# A minibinder against a Fusarium polyketide cyclase

The target was a polyketide cyclase from Fusarium.

Target sequence: MSRTLIYTLTQELDYDIEEVWSIFSKFDDVAAWSPMVVQCTTDGEGIGSVRYAVTDSGARFNEKLEILDQESHIISYSFEEPVPFPVIGLYGMQHLEAIEPGKTHLTWTAEAESIDEEVKDTVGQQTQGLVKASLAGLVELLGKRQEVVQN

Starting binder sequence: DDDDDDDFLKLFLKMMEKFFEMYGPDFDDMSPEELMEFGRSMFAFIYEMQNIYDEWRKNRKKKKK

The predicted pose of the binder on its target:
Amino acid sequence: MSRTLIYTLTQELDYDIEEVWSIFSKFDDVAAWSPMVVQCTTDGEGIGSVRYAVTDSGARFNEKLEILDQESHIISYSFEEPVPFPVIGLYGMQHLEAIEPGKTHLTWTAEAESIDEEVKDTVGQQTQGLVKASLAGLVELLGKRQEVVQN
Amino acid sequence: DDDDDDDFLKLFLKMMEKFFEMYGPDFDDMSPEELMEFGRSMFAFIYEMQNIYDEWRKNRKKKKK
Repeated sequence: MSRTLIYTLTQELDYDIEEVWSIFSKFDDVAAWSPMVVQCTTDGEGIGSVRYAVTDSGARFNEKLEILDQESHIISYSFEEPVPFPVIGLYGMQHLEAIEPGKTHLTWTAEAESIDEEVKDTVGQQTQGLVKASLAGLVELLGKRQEVVQN
Repeated sequence: DDDDDDDFLKLFLKMMEKFFEMYGPDFDDMSPEELMEFGRSMFAFIYEMQNIYDEWRKNRKKKKK
């Protein structure tokens, strides 16, 4: 029924909302911005499609697109096996809101349908580290793209 | 139907605690480069946990004999 919150990050980014959204909304192209993903293939198109991401270490993440709302700037995905943590129904979401020109508020959440209380805090810390690492890669990409567009 | 799943969960917790003892700096103090290196280490850890889980399952099947 309802999901349990594992981790949430809120962050202001010094970029226009459409610049940030152009990266998140390309569900099939996660290797372009996620720093350790070296391969991403997909099965299907649009809502319900699954991306199969592989990291340089060999870890695998299989994620089904659940929400892609261009007007609200919301993208969400559910994890299929193999999952990265001992949880049931892992679910991720990114939500963008424009603060002003050139400044975007990001909310990035991870939730589970079921998680054992004994692992919840540990999985939360693990998720925090992965989200912050991925965000560092995203910001690097945004900076490179803005330089190209300006030139 | 096997009640040994709690044993894997305890192993996961022990391995994660050990990982964070080695890599336990405050994320808010990390540079972008340090965060990306942490992420690389965590993805490698996740890959190892997937392998350990597979070996754990194999060993449980052997001991059920």

Every verdict on binding came from a predicted interface, so structures and outcomes alike were computed rather than measured.

## The two binder helices and the target's loops

Round 1 made the swaps F20Q and Y47F, and predicted binding was about unchanged. Binder Q20 stayed against target Q126 and hydrogen-bonded to Q125, perhaps compensating for the lost ring. Binder F47 lay against target S57, G58 and A59, as the tyrosine had. The starting design remained the parent sequence.

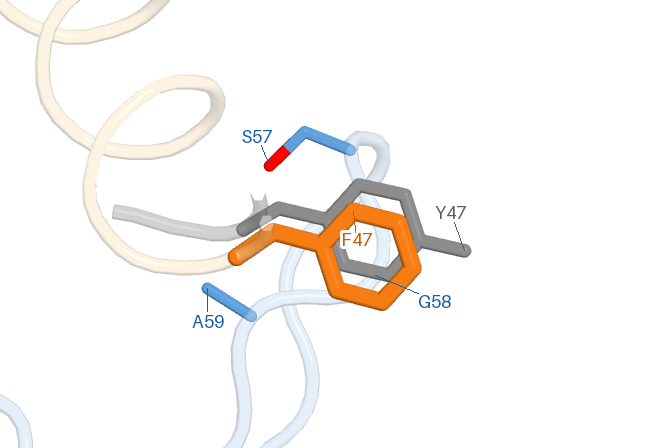
Y47F beside target S57, G58 and A59, with the old side chain gray, the new one orange and target residues blue. Only one of the repeated predictions is pictured each time, with dashes for its possible hydrogen bonds; the text follows the consensus of the predictions, so the two can differ.

Round 2 combined L9Q, F12L, R40Y and I46R, and predicted affinity was lower. Binder positions 9 and 12 let go of a largely nonpolar patch around target P86, while Y40 gave up arginine's salt bridge to target D56. The binder shifted, and R46 lay against target Q126 instead of F61 and P84, whose hydrophobic surface probably suited a charge poorly.

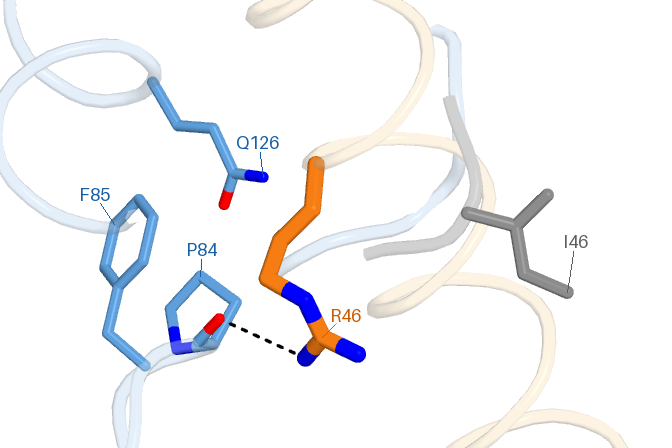
I46R near target P84, F85 and Q126, with the old binder laid onto the new pose.

Round 3 introduced L9R, R40K, I46A and Y47F, a set favored by the calculation. Binder R9 formed a salt bridge with target D116, which leucine had only touched, while K40 rested against target P35, M36 and D56 without the former salt bridge. Binder A46 kept target P84 but left F61, and F47 now reached both. The smaller alanine may have made room for the ring, which had not reached them in round 1. All four swaps entered the parent sequence.

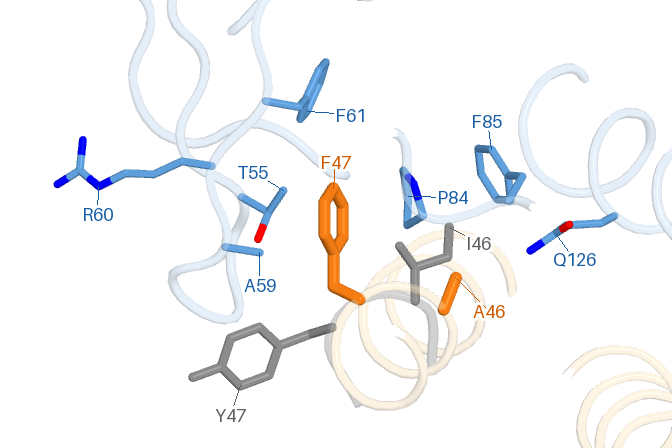
Y47F and I46A beside target A59, F61, P84 and F85.

Round 4 tried M16R, F27Y, K40R and F43Y, and predicted binding was much weaker. Binder R16 traded methionine's packing on target T122 and Q126 for a salt bridge to E118. Binder R40 paired with target D56, and both tyrosines made hydrogen bonds involving backbone atoms. However, the binder moved, and its F8 and F12 lost contacts, suggesting that the new polar bonds did not repay the disturbed packing.

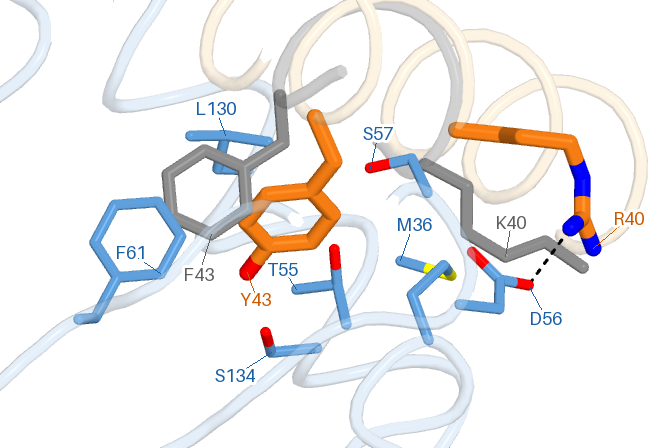
F43Y and K40R among target M36, T55, D56, S57, F61 and L130.

Round 5 paired F20Y with F47V and gave a poorer predicted binder. Binder Y20 still touched target Q125 and hydrogen-bonded to the backbone of Q126. Binder V47 retained target A59 but lost F61 and P84, so valine was probably too short to replace the ring.

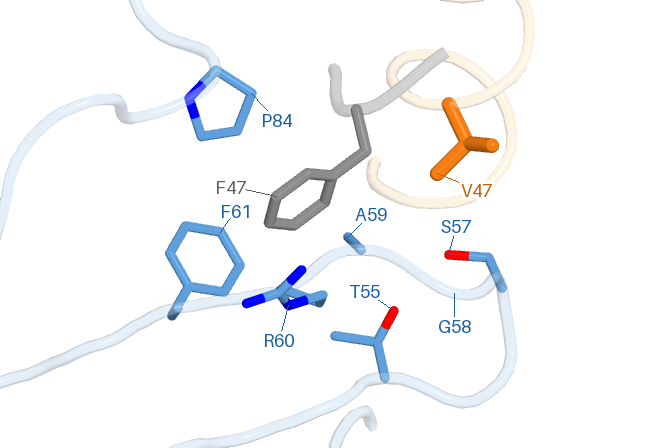
F47V near target A59, F61 and P84.

## Aromatic side chains along the target helix

Round 6 brought in F12Y and M36K, leaving predicted affinity about level. Binder Y12 preserved the ring's contacts with target P86, T122 and V123 and hydrogen-bonded to Q126 and the V123 backbone. Binder K36 added a salt bridge to target E140. These extra bonds brought no clear benefit, and neither swap was kept.

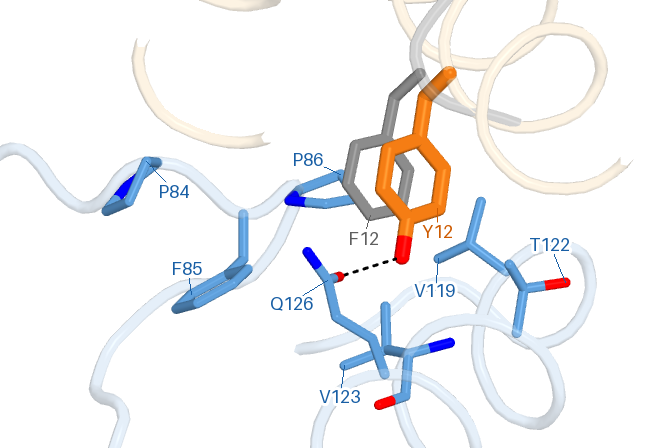
F12Y among target P86, V119, T122, V123 and Q126.

Round 7 made R9Q, F12D, A44G and F47L, which were strongly disfavored by the calculation. The binder could not be placed reliably, so its new contacts were unknown. Plausible causes included removing the charge that paired with target D116 and putting a carboxylate where a ring had covered target P86 and V123.

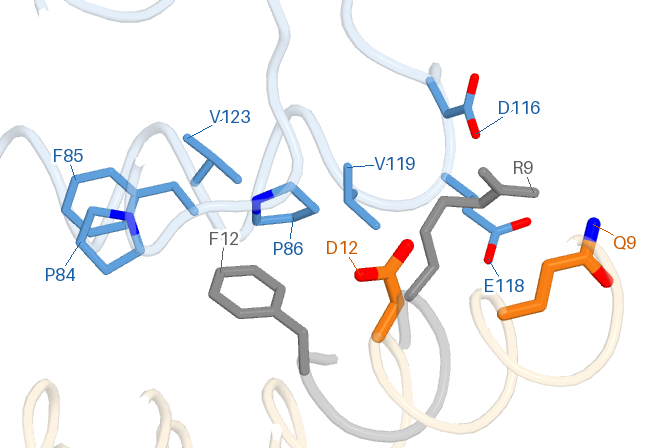
F12D and R9Q laid onto the earlier design's pose, near target P86, D116, V119 and V123.

Round 8 combined F8W, F12M, F20V and F27W, and predicted affinity was far lower. Binder W8 lost target P86, M12 touched only target F85, and V20 scarcely reached target Q125 and Q126. Binder W27 kept the old contacts with target Q128, G129 and K132, so the damage more likely arose in the binder's first helix, where hydrophobicity alone seemed insufficient.

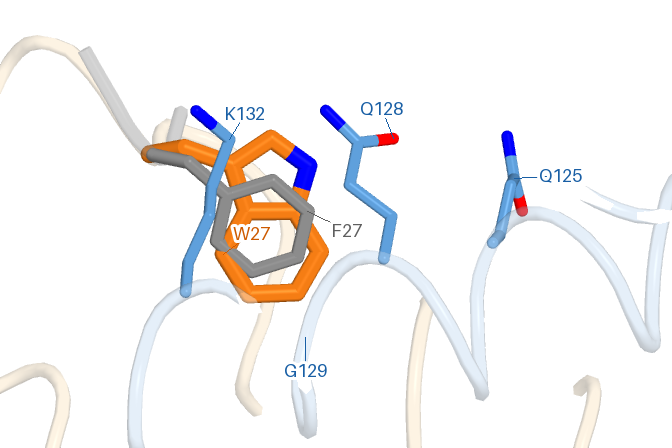
F27W beside target Q125, Q128, G129 and K132.

Round 9 tested M42L and F43L, which were predicted to improve binding. Binder L42 held methionine's contacts with target Q126, G129 and L130. Binder L43 kept target M36 and L130 but gave up T55, F61 and F85. The contacts did not explain the gain, although leucine favors helices and may have fitted with less strain. Both swaps joined the parent sequence.

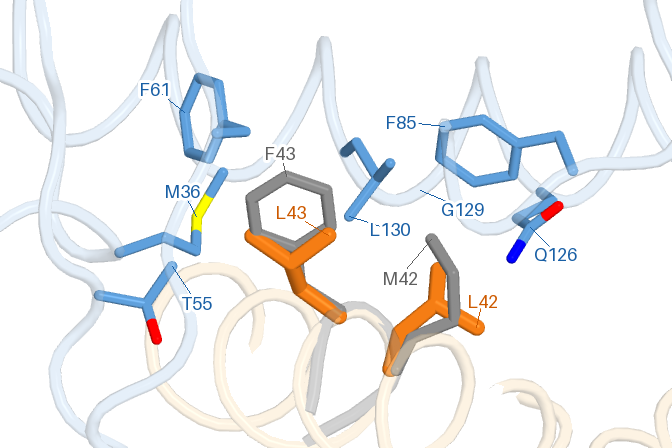
F43L and M42L near target M36, F61, Q126, G129 and L130.

## The rim and the outward faces

Round 10 made E21A and Q50S, with little change in predicted binding. Binder position 21 had no lasting target contact in either form. Binder S50 still touched target P84 but lost glutamine's hydrogen bond to the V83 backbone, which therefore appeared dispensable. The parent sequence stayed as it was.

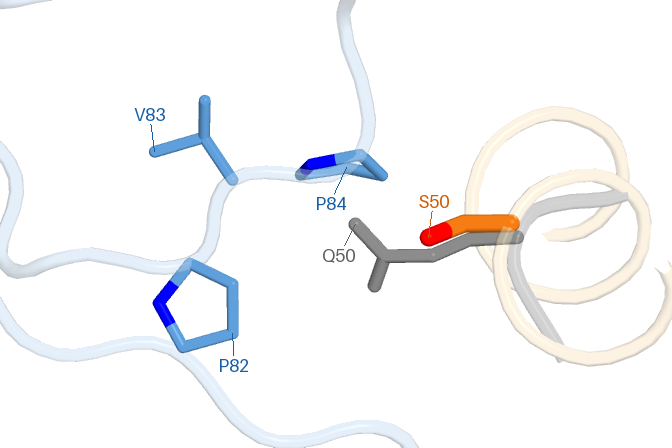
Q50S beside target P82, V83 and P84.

Round 11 paired F8L with F20H and produced a much poorer predicted binder. Binder L8 lost the ring's hold on target P86, and H20 touched target T122 and Q125 instead of Q125 and Q126. The whole binder shifted, losing contacts as far away as its K40. Since glutamine had been tolerated at position 20, losing F8 was a plausible cause, though neither swap was tested alone.

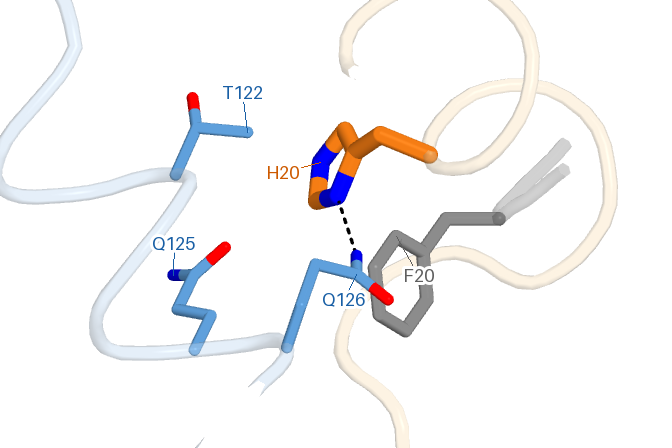
F20H near target T122, Q125 and Q126.

Round 12 introduced D2E, M15K, D29N and E55A, which were predicted to impair binding. None of these positions steadily touched the target before or after. Elsewhere, binder F20 lost target Q126 and binder Q50 lost target P84, while binder L43 gained target T55. The contacts offered no direct explanation.

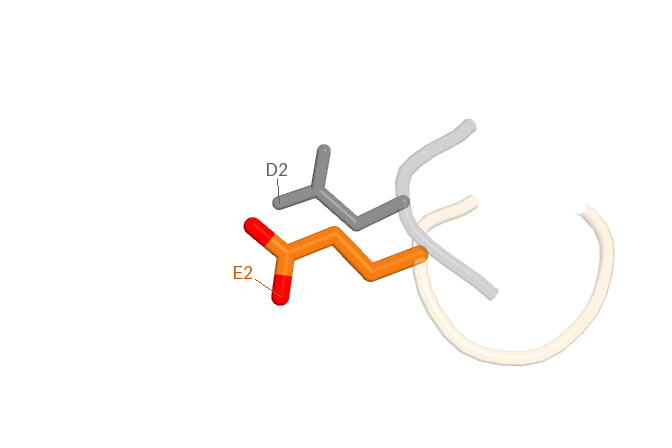
D2E, with the old binder laid onto the new pose and no target residue close enough to draw.

## The central packing and its charged flanks

Round 13 tried F12P, L35V, G39L and Q50W, and predicted binding was far weaker. No dependable arrangement of the complex emerged. Proline removed the ring that had covered target P86 and V123 and probably distorted the binder's first helix. Binder G39 had lain close to target M36, G129, L130 and A133, where leucine may have lacked room.

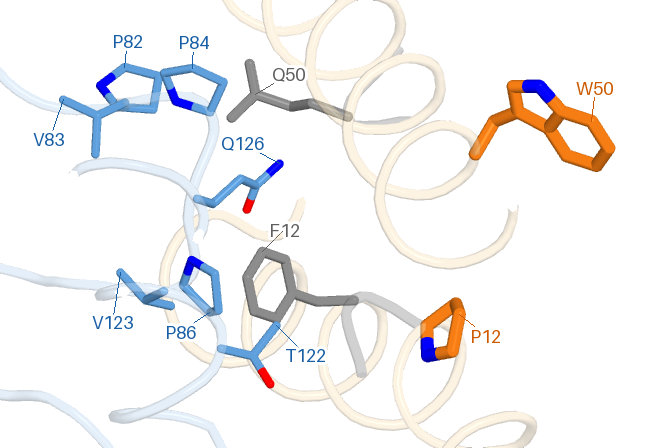
F12P and Q50W with target V83, P84, P86, T122, V123 and Q126.

Round 14 combined F8Y, R9E, L13I and L42K, a set disfavored by the calculation. Binder E9 put a negative charge beside target D116 and E118, probably turning arginine's attraction into repulsion. Binder I13 kept target V119 but lost E118 and T122. Binder K42 hydrogen-bonded to target Q126 but brought a charge beside nonpolar L130, while binder Y8 still covered target P86.

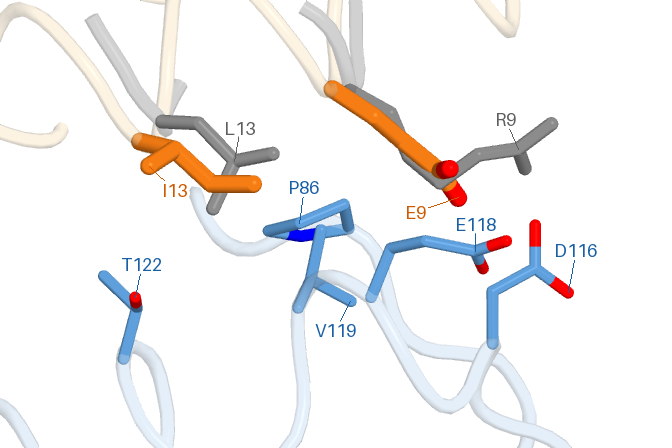
R9E and L13I near target D116, E118, V119 and T122.

Round 15 made L35A, M36K, Q50S and K58E, and predicted affinity was essentially the same. Binder K36 again paired with target E140, while S50 lost the bond to target V83. Binder position 35 only grazed the target in either form, and position 58 stayed clear. Small gains and losses may have cancelled, and the set was not kept.

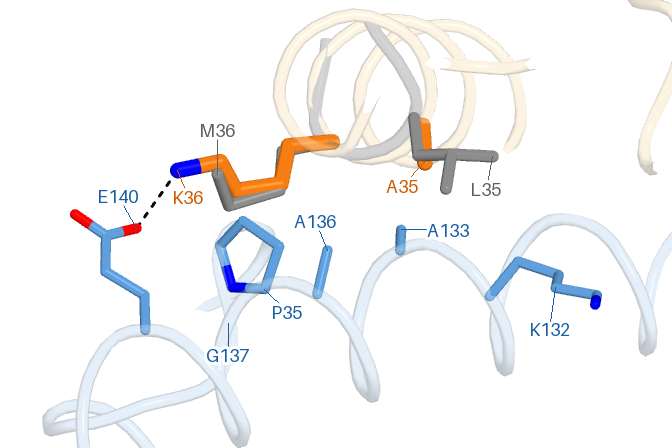
M36K and L35A beside target P35, K132, A133, A136 and E140.

Round 16 tested R9Y, F12I, K40Y and L43N, which were predicted to impair binding severely. The binder's position was too uncertain to assign contacts. The swaps removed the partner of target D116 and E118, the ring over target P86 and the lysine beside target D56. Polar asparagine was also a doubtful match for target M36 and L130.

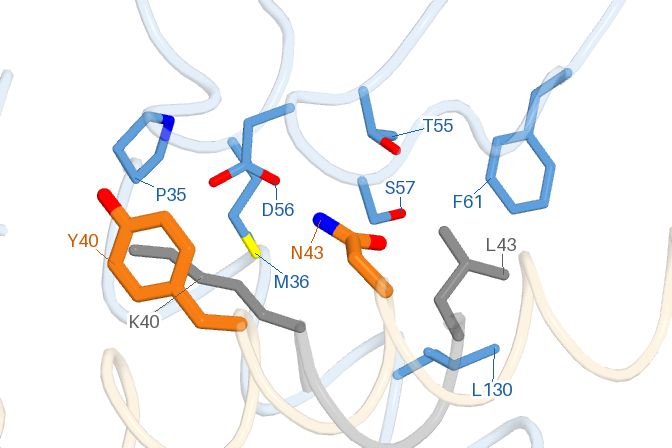
L43N and K40Y with target P35, M36, D56 and L130.

Round 17 paired D29N with M36K, and predicted binding was stronger. Binder K36 preserved methionine's packing against target P35 and A136 and added the salt bridge to E140, while binder position 29 remained out of steady contact. The bridge was an appealing explanation, but it had also formed in rounds 6 and 15 without a net gain, so the credit belonged to the pair. Both swaps entered the parent sequence.

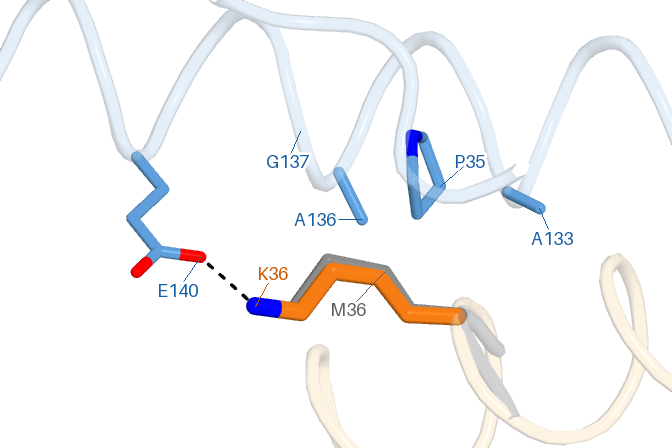
M36K beside target P35, A136 and E140.

Round 18 applied E21A and Q50S to this parent sequence, and predicted binding hardly changed. Binder position 21 stayed off the target, and serine touched target P84 as glutamine had. Binder R9 lost its bridge to target E118 at no evident cost. Neither swap was retained.

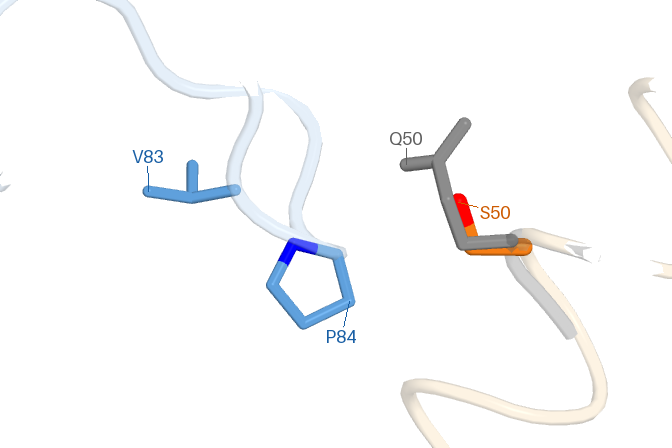
Q50S near target V83 and P84.

## The interface as a whole

The best design came from round 17 and carried L9R, D29N, M36K, R40K, M42L, F43L, I46A and Y47F. It was a far better predicted binder than the starting design, with a confidently modelled interface.

Final binder sequence: DDDDDDDFRKLFLKMMEKFFEMYGPDFDNMSPEELKEFGKSLLAFAFEMQNIYDEWRKNRKKKKK

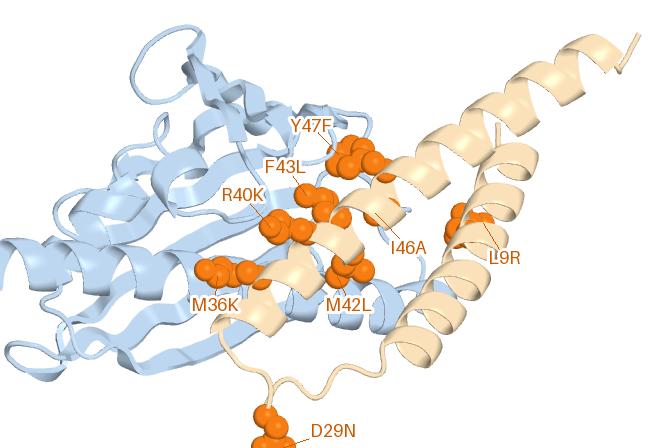
The final complex, with the target pale blue, the binder pale orange and side chains that differ from the start as orange spheres.

Because swaps always came in groups, the preferences of single positions remained inferences. In the binder's first helix, the predictions favored phenylalanine at 8 and 12 over target P86 and the adjoining helix, with tyrosine tolerated at 12. Binder L13, M16, F20 and the loop residue F27 extended this packing along the target helix. In the second helix, they favored leucines at 42 and 43 against target L130, and a small residue at 46 beside a phenylalanine at 47 that reached target F61 and P84.

Around this core, the predictions favored long, positively charged side chains: arginine at 9 for target D116 and E118, lysine at 36 for target E140, and lysine at 40 near target D56. Binder positions 21 and 50 tolerated smaller residues. The calculation disfavored sets that removed the ring at 8, 12 or 47, reversed the charge at 9, crowded G39, or placed charged or polar groups at 16, 42, 43 or 46. Added hydrogen bonds and salt bridges were favored only when the nonpolar core stayed seated.